# Side-chain changes in a minibinder against a glycogen-binding domain protein

Target sequence: MKPHQSPYINKRKKTIEFHIHNSCADHITLAGTFNHWAQDEFQMQPAKDGDWLIEIPMLPEGKYHYKFFIDGRMWMEDIENQLREPDGVCGWYSVLTV

Starting binder sequence: GVYGIMEKMDKLLDEIAELDKAIGAKARAKFEDMKEFMADQIEKVEKKYPGKADKKKREAAIAEVEAENGKQMQSQLEHNQQVLARLRALAAQ

The predicted pose of the binder on its target:
């Protein structure tokens, strides 16, 4: 079964699912405005073939910025998400609209 | 007076020049970090598949690492192209 395109808002489950493919990562965390950019809170779960997934509880309506944090050293945007905004540091935030 | 204005102008123009340099340096540093990150992932693959019997698996895994990091580098390239276009517009017009 293929993961949903990230980010995926599941209104029935009241969750938001995120996905990133990275075949060599040892650990990946999700961080964003919704968790005050905490780097060790939302630890993603490895799945088959280098995929990484996390479901978080539904957020209040609003706009949020997020990134993935790879192996405690590399911030990456969500390539599956076309919504992005400059992060002020020479890159992009990924944008989640709920 | 005029000489006070000249002093302020000199400082302002020096600050503008330093900001231009800083923008380029930050973009360069980010790209160098991305290159080093990919090189380290390739090294992980080489350590995981070190032998001649693993050659096919090693090559496939390296290609996957390159493809994954290439998507991120392409996105970074697009960002930097926008920065460059804005700087050119300011300098040329």

The target is a Bacteroidota protein containing an AMP-activated protein kinase glycogen-binding domain. The 93-residue minibinder lays helices 2 and 3 across its strands and loops, around target residues 21–26 and 70–92. All structures and binding effects here are computed, not measured, and may be mistaken.

Each design is made from, and compared with, the parent sequence, meaning the best so far. Residues belong to the binder unless labelled as the target's.

## Design 1: p.Gln41Val and p.Asn69Ala

Problem: Gln41 in helix 2 hydrogen-bonds to target Asn22 and rests against target Cys24; Asn69 in helix 3 grazes target Met76. What do these changes do to predicted affinity?

Solution: They reduce it sharply, and no reliable bound arrangement emerges. Valine cannot supply glutamine's hydrogen bond, a plausible cause, though neither change is tested alone.

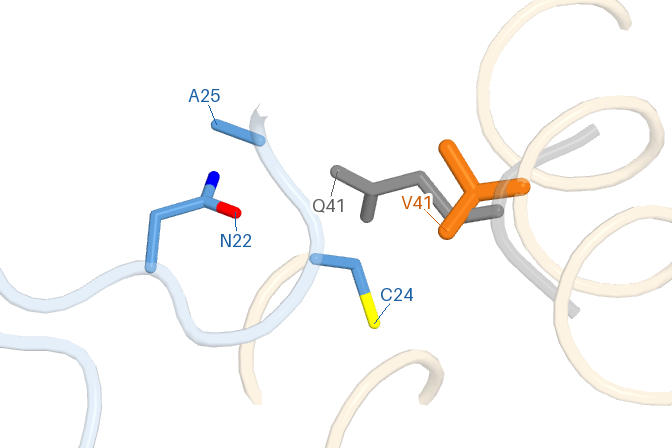
The p.Gln41Val change by target Asn22, Cys24 and Ala25, with the old side chain gray, the new one orange and target residues blue. Only one of the repeated predictions is pictured each time, with dashes for its possible hydrogen bonds; the description keeps to bonds found in a majority of the models.

## Design 2: p.Ser75Ala and p.His79Gln

Problem: In helix 3, Ser75 hydrogen-bonds to target Glu77, Arg84 and Trp92. His79 lies against target Cys90, Gly91 and Trp92, bonding to the glycine's backbone. Is this variant predicted to bind more strongly?

Solution: No, it appears to bind far more weakly and cannot be placed with confidence. Losing both hydroxyl and ring probably undermines the contacts around target Trp92.

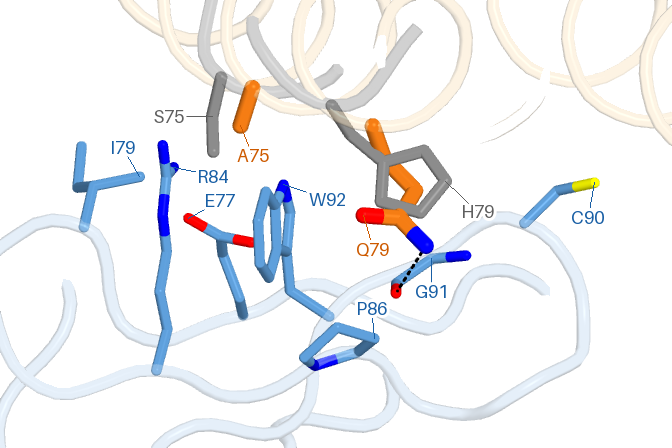
The p.Ser75Ala and p.His79Gln changes by target Glu77, Arg84, Cys90, Gly91 and Trp92.

## Design 3: p.Lys71Leu

Problem: Lys71 in helix 3 leans on target Ile79. Is leucine favourable for binding?

Solution: It is predicted to be neutral. Leucine keeps the contact, suggesting that lysine's carbon chain matters here more than its charge.

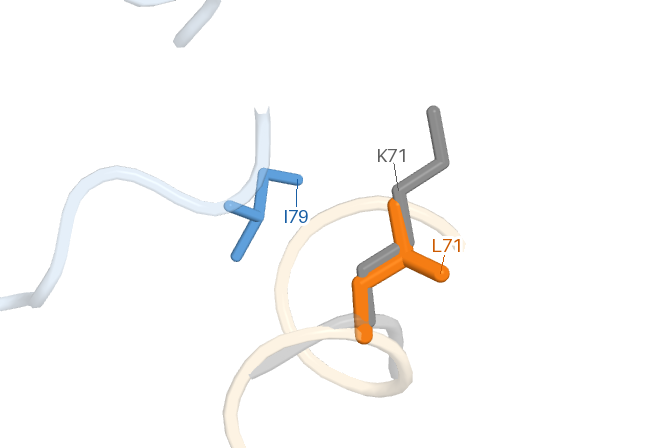
The p.Lys71Leu change by target Ile79.

## Design 4: p.Glu36Asp

Problem: Glu36 in helix 2 only brushes target Arg73. Is binding diminished with aspartate?

Solution: No, predicted binding is undiminished. The shorter acid brushes the same arginine, so there seems little to lose.

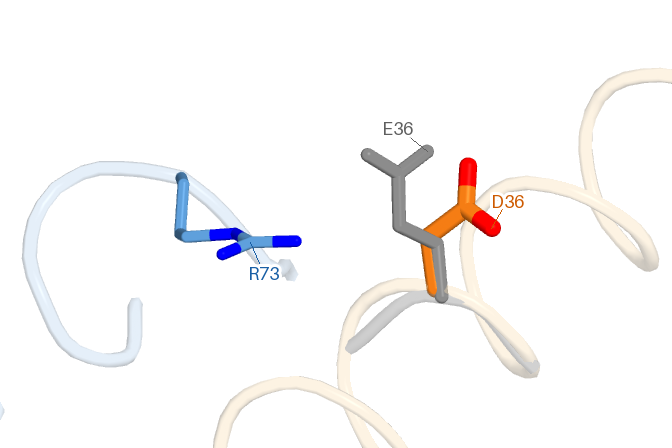
The p.Glu36Asp change by target Arg73.

## Design 5: p.Ser75Asn

Problem: Ser75 bonds to target Glu77, Arg84 and Trp92. Is the asparagine variant worse at binding than the parent sequence?

Solution: Yes, it is predicted to be worse. Asn75 bonds to target Glu77 and Arg84 and presses against the former, but only its backbone still bonds to target Trp92. The larger amide apparently fits less well than a compact hydroxyl.

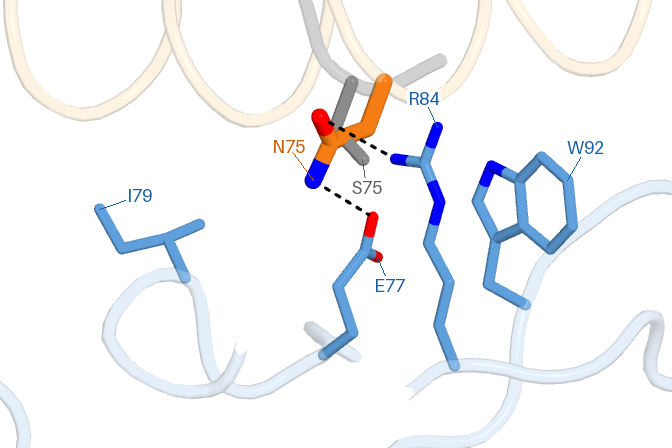
The p.Ser75Asn change by target Glu77, Ile79, Arg84 and Trp92.

## Design 6: p.Gln41Glu and p.Gln72Arg

Problem: Gln41 bonds to target Asn22. Gln72 in helix 3 covers target Met76 and Ile79 and bonds to the backbone of target Glu77. What is the verdict on this pair?

Solution: Very unfavourable in the prediction, with no dependable complex. Glutamate cannot donate a hydrogen bond as the amide can, and arginine adds bulk and charge against hydrophobic residues. Either could be responsible.

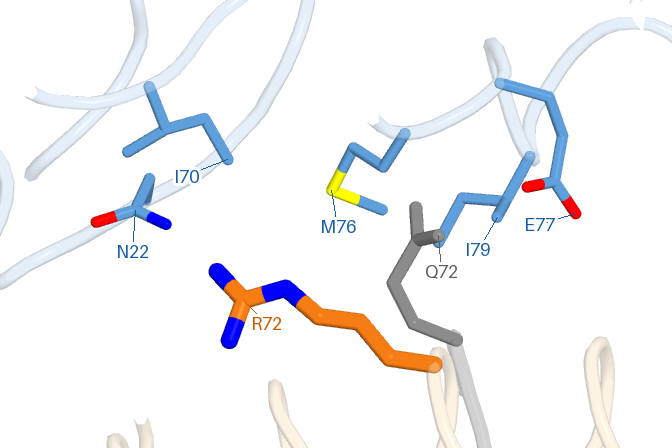
The p.Gln72Arg change by target Met76, Glu77 and Ile79.

## Design 7: p.Glu36Lys and p.Glu66Lys

Problem: Glu36 skims target Arg73, while Glu66 in helix 3 has no lasting target contact. What do two charge reversals do to affinity?

Solution: They raise predicted affinity, and both enter the parent sequence. Lys36 still only skims the arginine and Lys66 has no steady partner, so contacts do not explain the gain, and neither change can take sole credit.

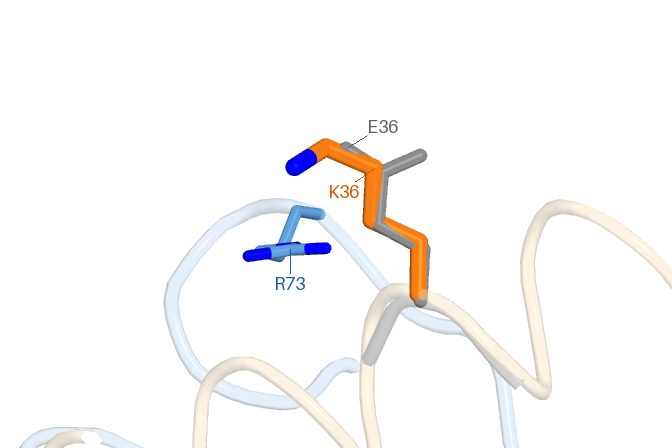
The p.Glu36Lys change by target Arg73.

## Design 8: p.Glu18Lys

Problem: Glu18 in helix 1 makes no steady contact with the target. Is the lysine variant predicted to bind more strongly?

Solution: Yes, it appears to bind much more strongly and becomes the parent sequence. Lys18 has no steady partner either. Elsewhere, Lys30 loses its closeness to the like-charged target Lys67, along with a hydrogen bond to the backbone of target Cys90. Relieved repulsion may help, but the explanation is uncertain.

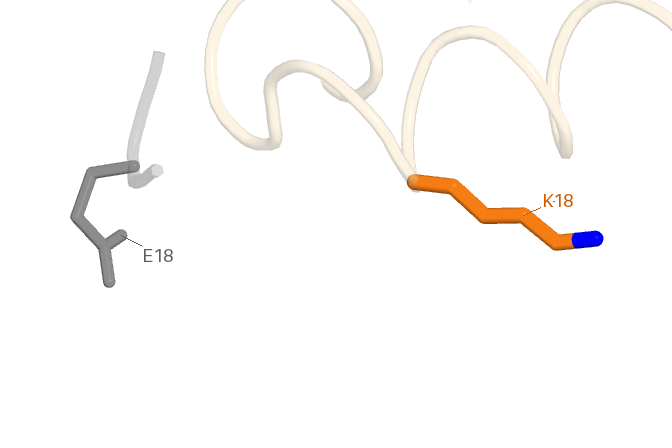
The p.Glu18Lys change, with the old binder laid onto the new pose and no target residue near enough to draw.

## Design 9: p.Phe37Leu and p.Glu64Leu

Problem: Phe37 in helix 2 sits against target Ile70, Arg73, Met74 and Met76. Glu64 in helix 3 bonds to target His21 and touches target Ser23. Are two leucines favourable?

Solution: No, they are predicted to be very unfavourable. Leu37 misses target Ile70 and Met76, Leu64 merely grazes target Ser23, and Gln41 and Gln72 lose their hydrogen bonds. Leucine probably underfills the ring's hydrophobic patch, though the two effects are not separated.

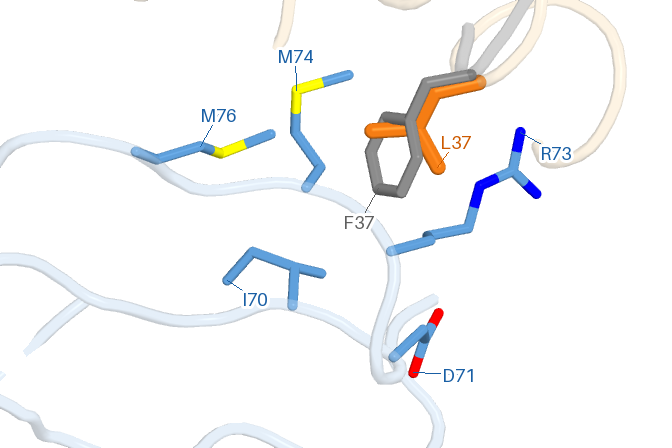
The p.Phe37Leu change by target Ile70, Arg73, Met74 and Met76.

## Design 10: p.Phe37Leu and p.Glu68Ser

Problem: Phe37 fills that patch, while Glu68 in helix 3 lies along target His21, Asn22 and Ser23, bonding to the histidine and to the serine's side chain and backbone. Is binding diminished in this variant?

Solution: Yes, predicted binding is greatly diminished. Leu37 again reaches only target Arg73 and Met74, and Ser68 scarcely meets target His21. Both replacements seem too small, and a new bond from Glu64 to target Ser23 does not compensate.

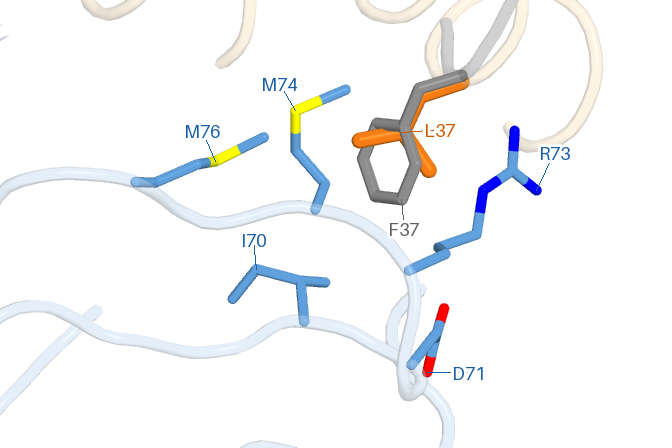
The p.Phe37Leu change by target Ile70, Asp71, Arg73, Met74 and Met76.

## Design 11: p.His79Thr

Problem: His79 fits against target Cys90, Gly91 and Trp92. Is the threonine variant worse at binding than the parent sequence?

Solution: Yes, it is predicted to be far worse. Thr79 touches target Cys90 and bonds to target Trp92, but loses target Gly91, while Ser75 loses both bonds to the tryptophan. The ring appears to secure this loop and support the neighbouring network.

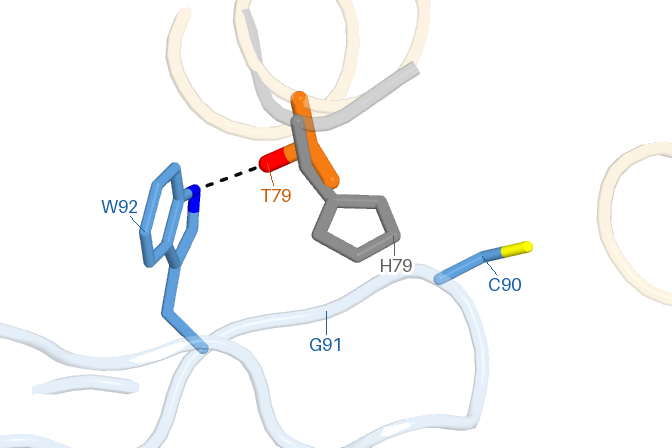
The p.His79Thr change by target Cys90, Gly91 and Trp92.

## Design 12: p.Lys44Glu and p.Glu68Ile

Problem: Lys44 in helix 2 forms a salt bridge with target Asp26 and bonds to the backbone of target Cys24. Glu68 bonds to target His21 and Ser23. What is the verdict on replacing both?

Solution: Unfavourable, with much weaker predicted binding. Glu44 has no steady contact, plausibly being repelled by the aspartate, and Ile68 touches only target Asn22. Gln41 also disengages, leaving this loop with few polar partners.

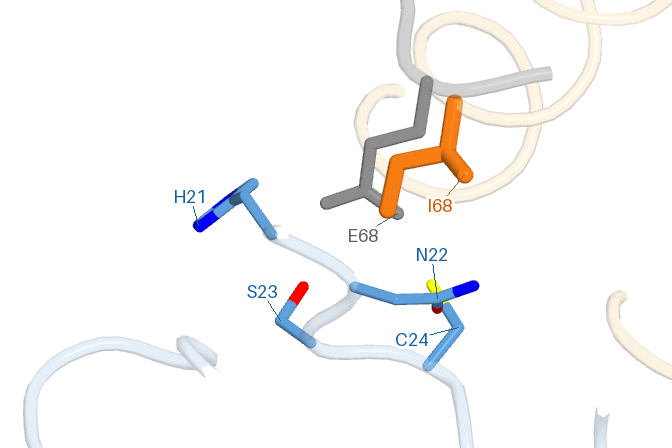
The p.Glu68Ile change by target His21, Asn22, Ser23 and Cys24.

## Design 13: p.Phe37Leu and p.Ser75Ala

Problem: Phe37 covers the patch around target Met74, and Ser75 links target Glu77, Arg84 and Trp92. What do these changes do to affinity?

Solution: They greatly reduce predicted affinity. Leu37 loses target Ile70 and Met76, and Ala75 keeps only its backbone bond to target Trp92. Two separate anchors probably weaken together.

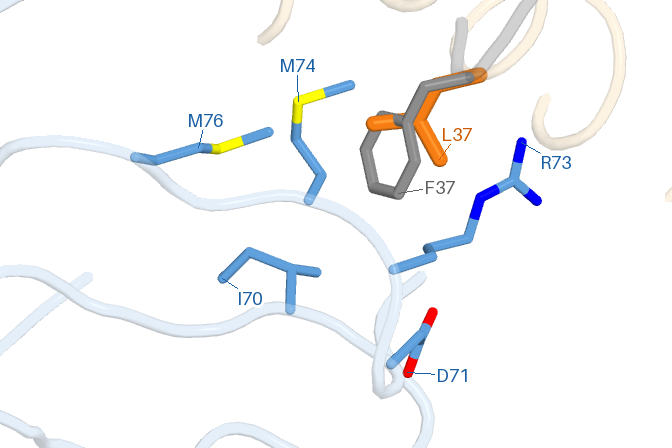
The p.Phe37Leu change by target Ile70, Arg73, Met74 and Met76.

## Design 14: p.Phe37Ile and p.Glu68Leu

Problem: Phe37 contacts four target residues, and Glu68 bonds to target His21 and Ser23. Is this variant predicted to bind more strongly?

Solution: No, it appears to bind far more weakly. Ile37 reaches only target Arg73 and Met74, and Leu68 only target Asn22. Branched aliphatic chains seem to replace neither the ring's breadth nor the carboxylate's hydrogen bonds.

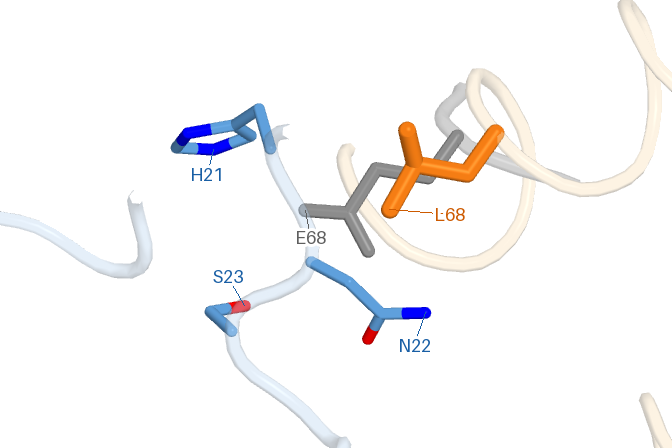
The p.Glu68Leu change by target His21, Asn22 and Ser23.

## Design 15: p.Phe37Met

Problem: Phe37 spans target Ile70, Arg73, Met74 and Met76. Is methionine favourable here?

Solution: No, it is predicted to be unfavourable. Met37 retains all but target Met76, yet Gln41 and Gln72 lose their hydrogen bonds and Gln82 leaves target Trp92. This lone change suggests that the ring helps seat both helices.

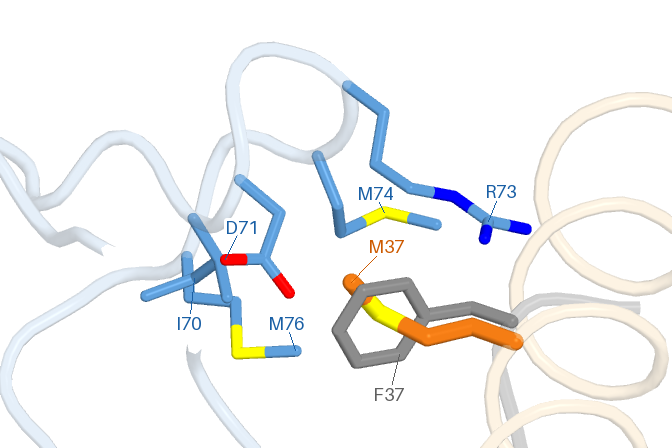
The p.Phe37Met change by target Ile70, Arg73, Met74 and Met76.

## Design 16: p.Glu64Arg

Problem: Glu64 bonds to target His21 and touches target Ser23. Is binding diminished with arginine?

Solution: No, predicted binding is about the same. Arg64 loses the bond and only brushes target Ser23, so that bond appears dispensable. This points toward Leu37 as the larger problem in design 9, without proving it.

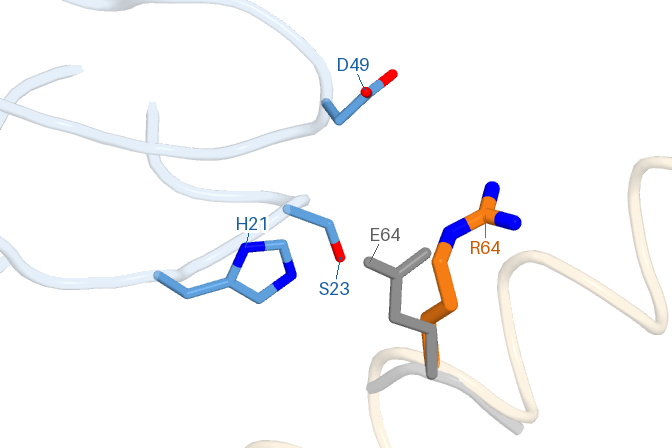
The p.Glu64Arg change by target His21, Ser23 and Asp49.

## Design 17: p.Glu68Lys and p.Gln76Met

Problem: Glu68 bonds to target His21 and Ser23, and Gln76 in helix 3 bonds to the backbone of target Cys90. Is this variant worse at binding than the parent sequence?

Solution: Yes, it is predicted to be worse. Lys68 merely rests on target His21, and Met76 of the binder hardly reaches target Cys90. Lys30 gains a salt bridge to target Asp87 but approaches target Lys67. The lost hydrogen bonds probably outweigh the gain.

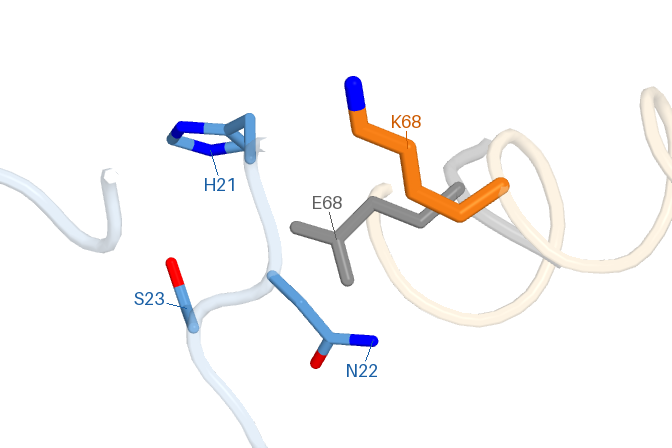
The p.Glu68Lys change by target His21, Asn22 and Ser23.

## Design 18: p.Lys36His

Problem: Lys36 makes only glancing contact with target Arg73. What is the verdict on histidine?

Solution: Neutral, with predicted binding essentially unchanged. His36 is just as peripheral, consistent with a tolerant position at the interface's edge.

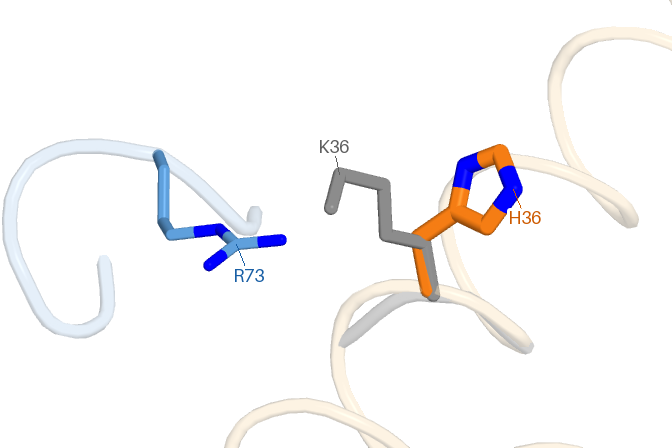
The p.Lys36His change by target Arg73.

## The resulting binder

The best overall is design 8, carrying p.Glu18Lys, p.Glu36Lys and p.Glu66Lys. It is predicted to bind far better than the starting binder, with a confidently modelled interface.

Final sequence: GVYGIMEKMDKLLDEIAKLDKAIGAKARAKFEDMKKFMADQIEKVEKKYPGKADKKKREAAIAEVKAENGKQMQSQLEHNQQVLARLRALAAQ

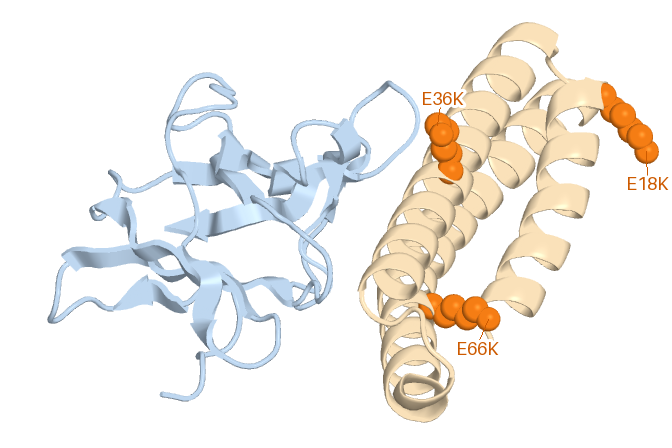
The final complex, with the target pale blue, the binder pale orange and side chains that differ from the start as orange spheres.

## What this target wants

The predictions favour aromatic Phe37 over the target's Ile70–Met76 patch, a small hydroxyl at Ser75 among target Glu77, Arg84 and Trp92, and the His79 ring against target residues 90–92. Single changes support all three.

Evidence from paired changes also favours keeping Glu68's carboxylate, Gln41's amide and Lys44's positive charge along target residues 21–26, plus the backbone-binding amides of Gln72 and Gln76. Asp40 and Glu78 form salt bridges with target Arg73 and Arg84, but their importance is untested.

Positions 36, 64 and 71 tolerate some variation. The predicted gains come from replacing glutamate with lysine outside the main contacts, for reasons that remain unclear. The changes to avoid are those that shrink the rings, enlarge Ser75 or strip hydrogen-bonding groups from the central contacts.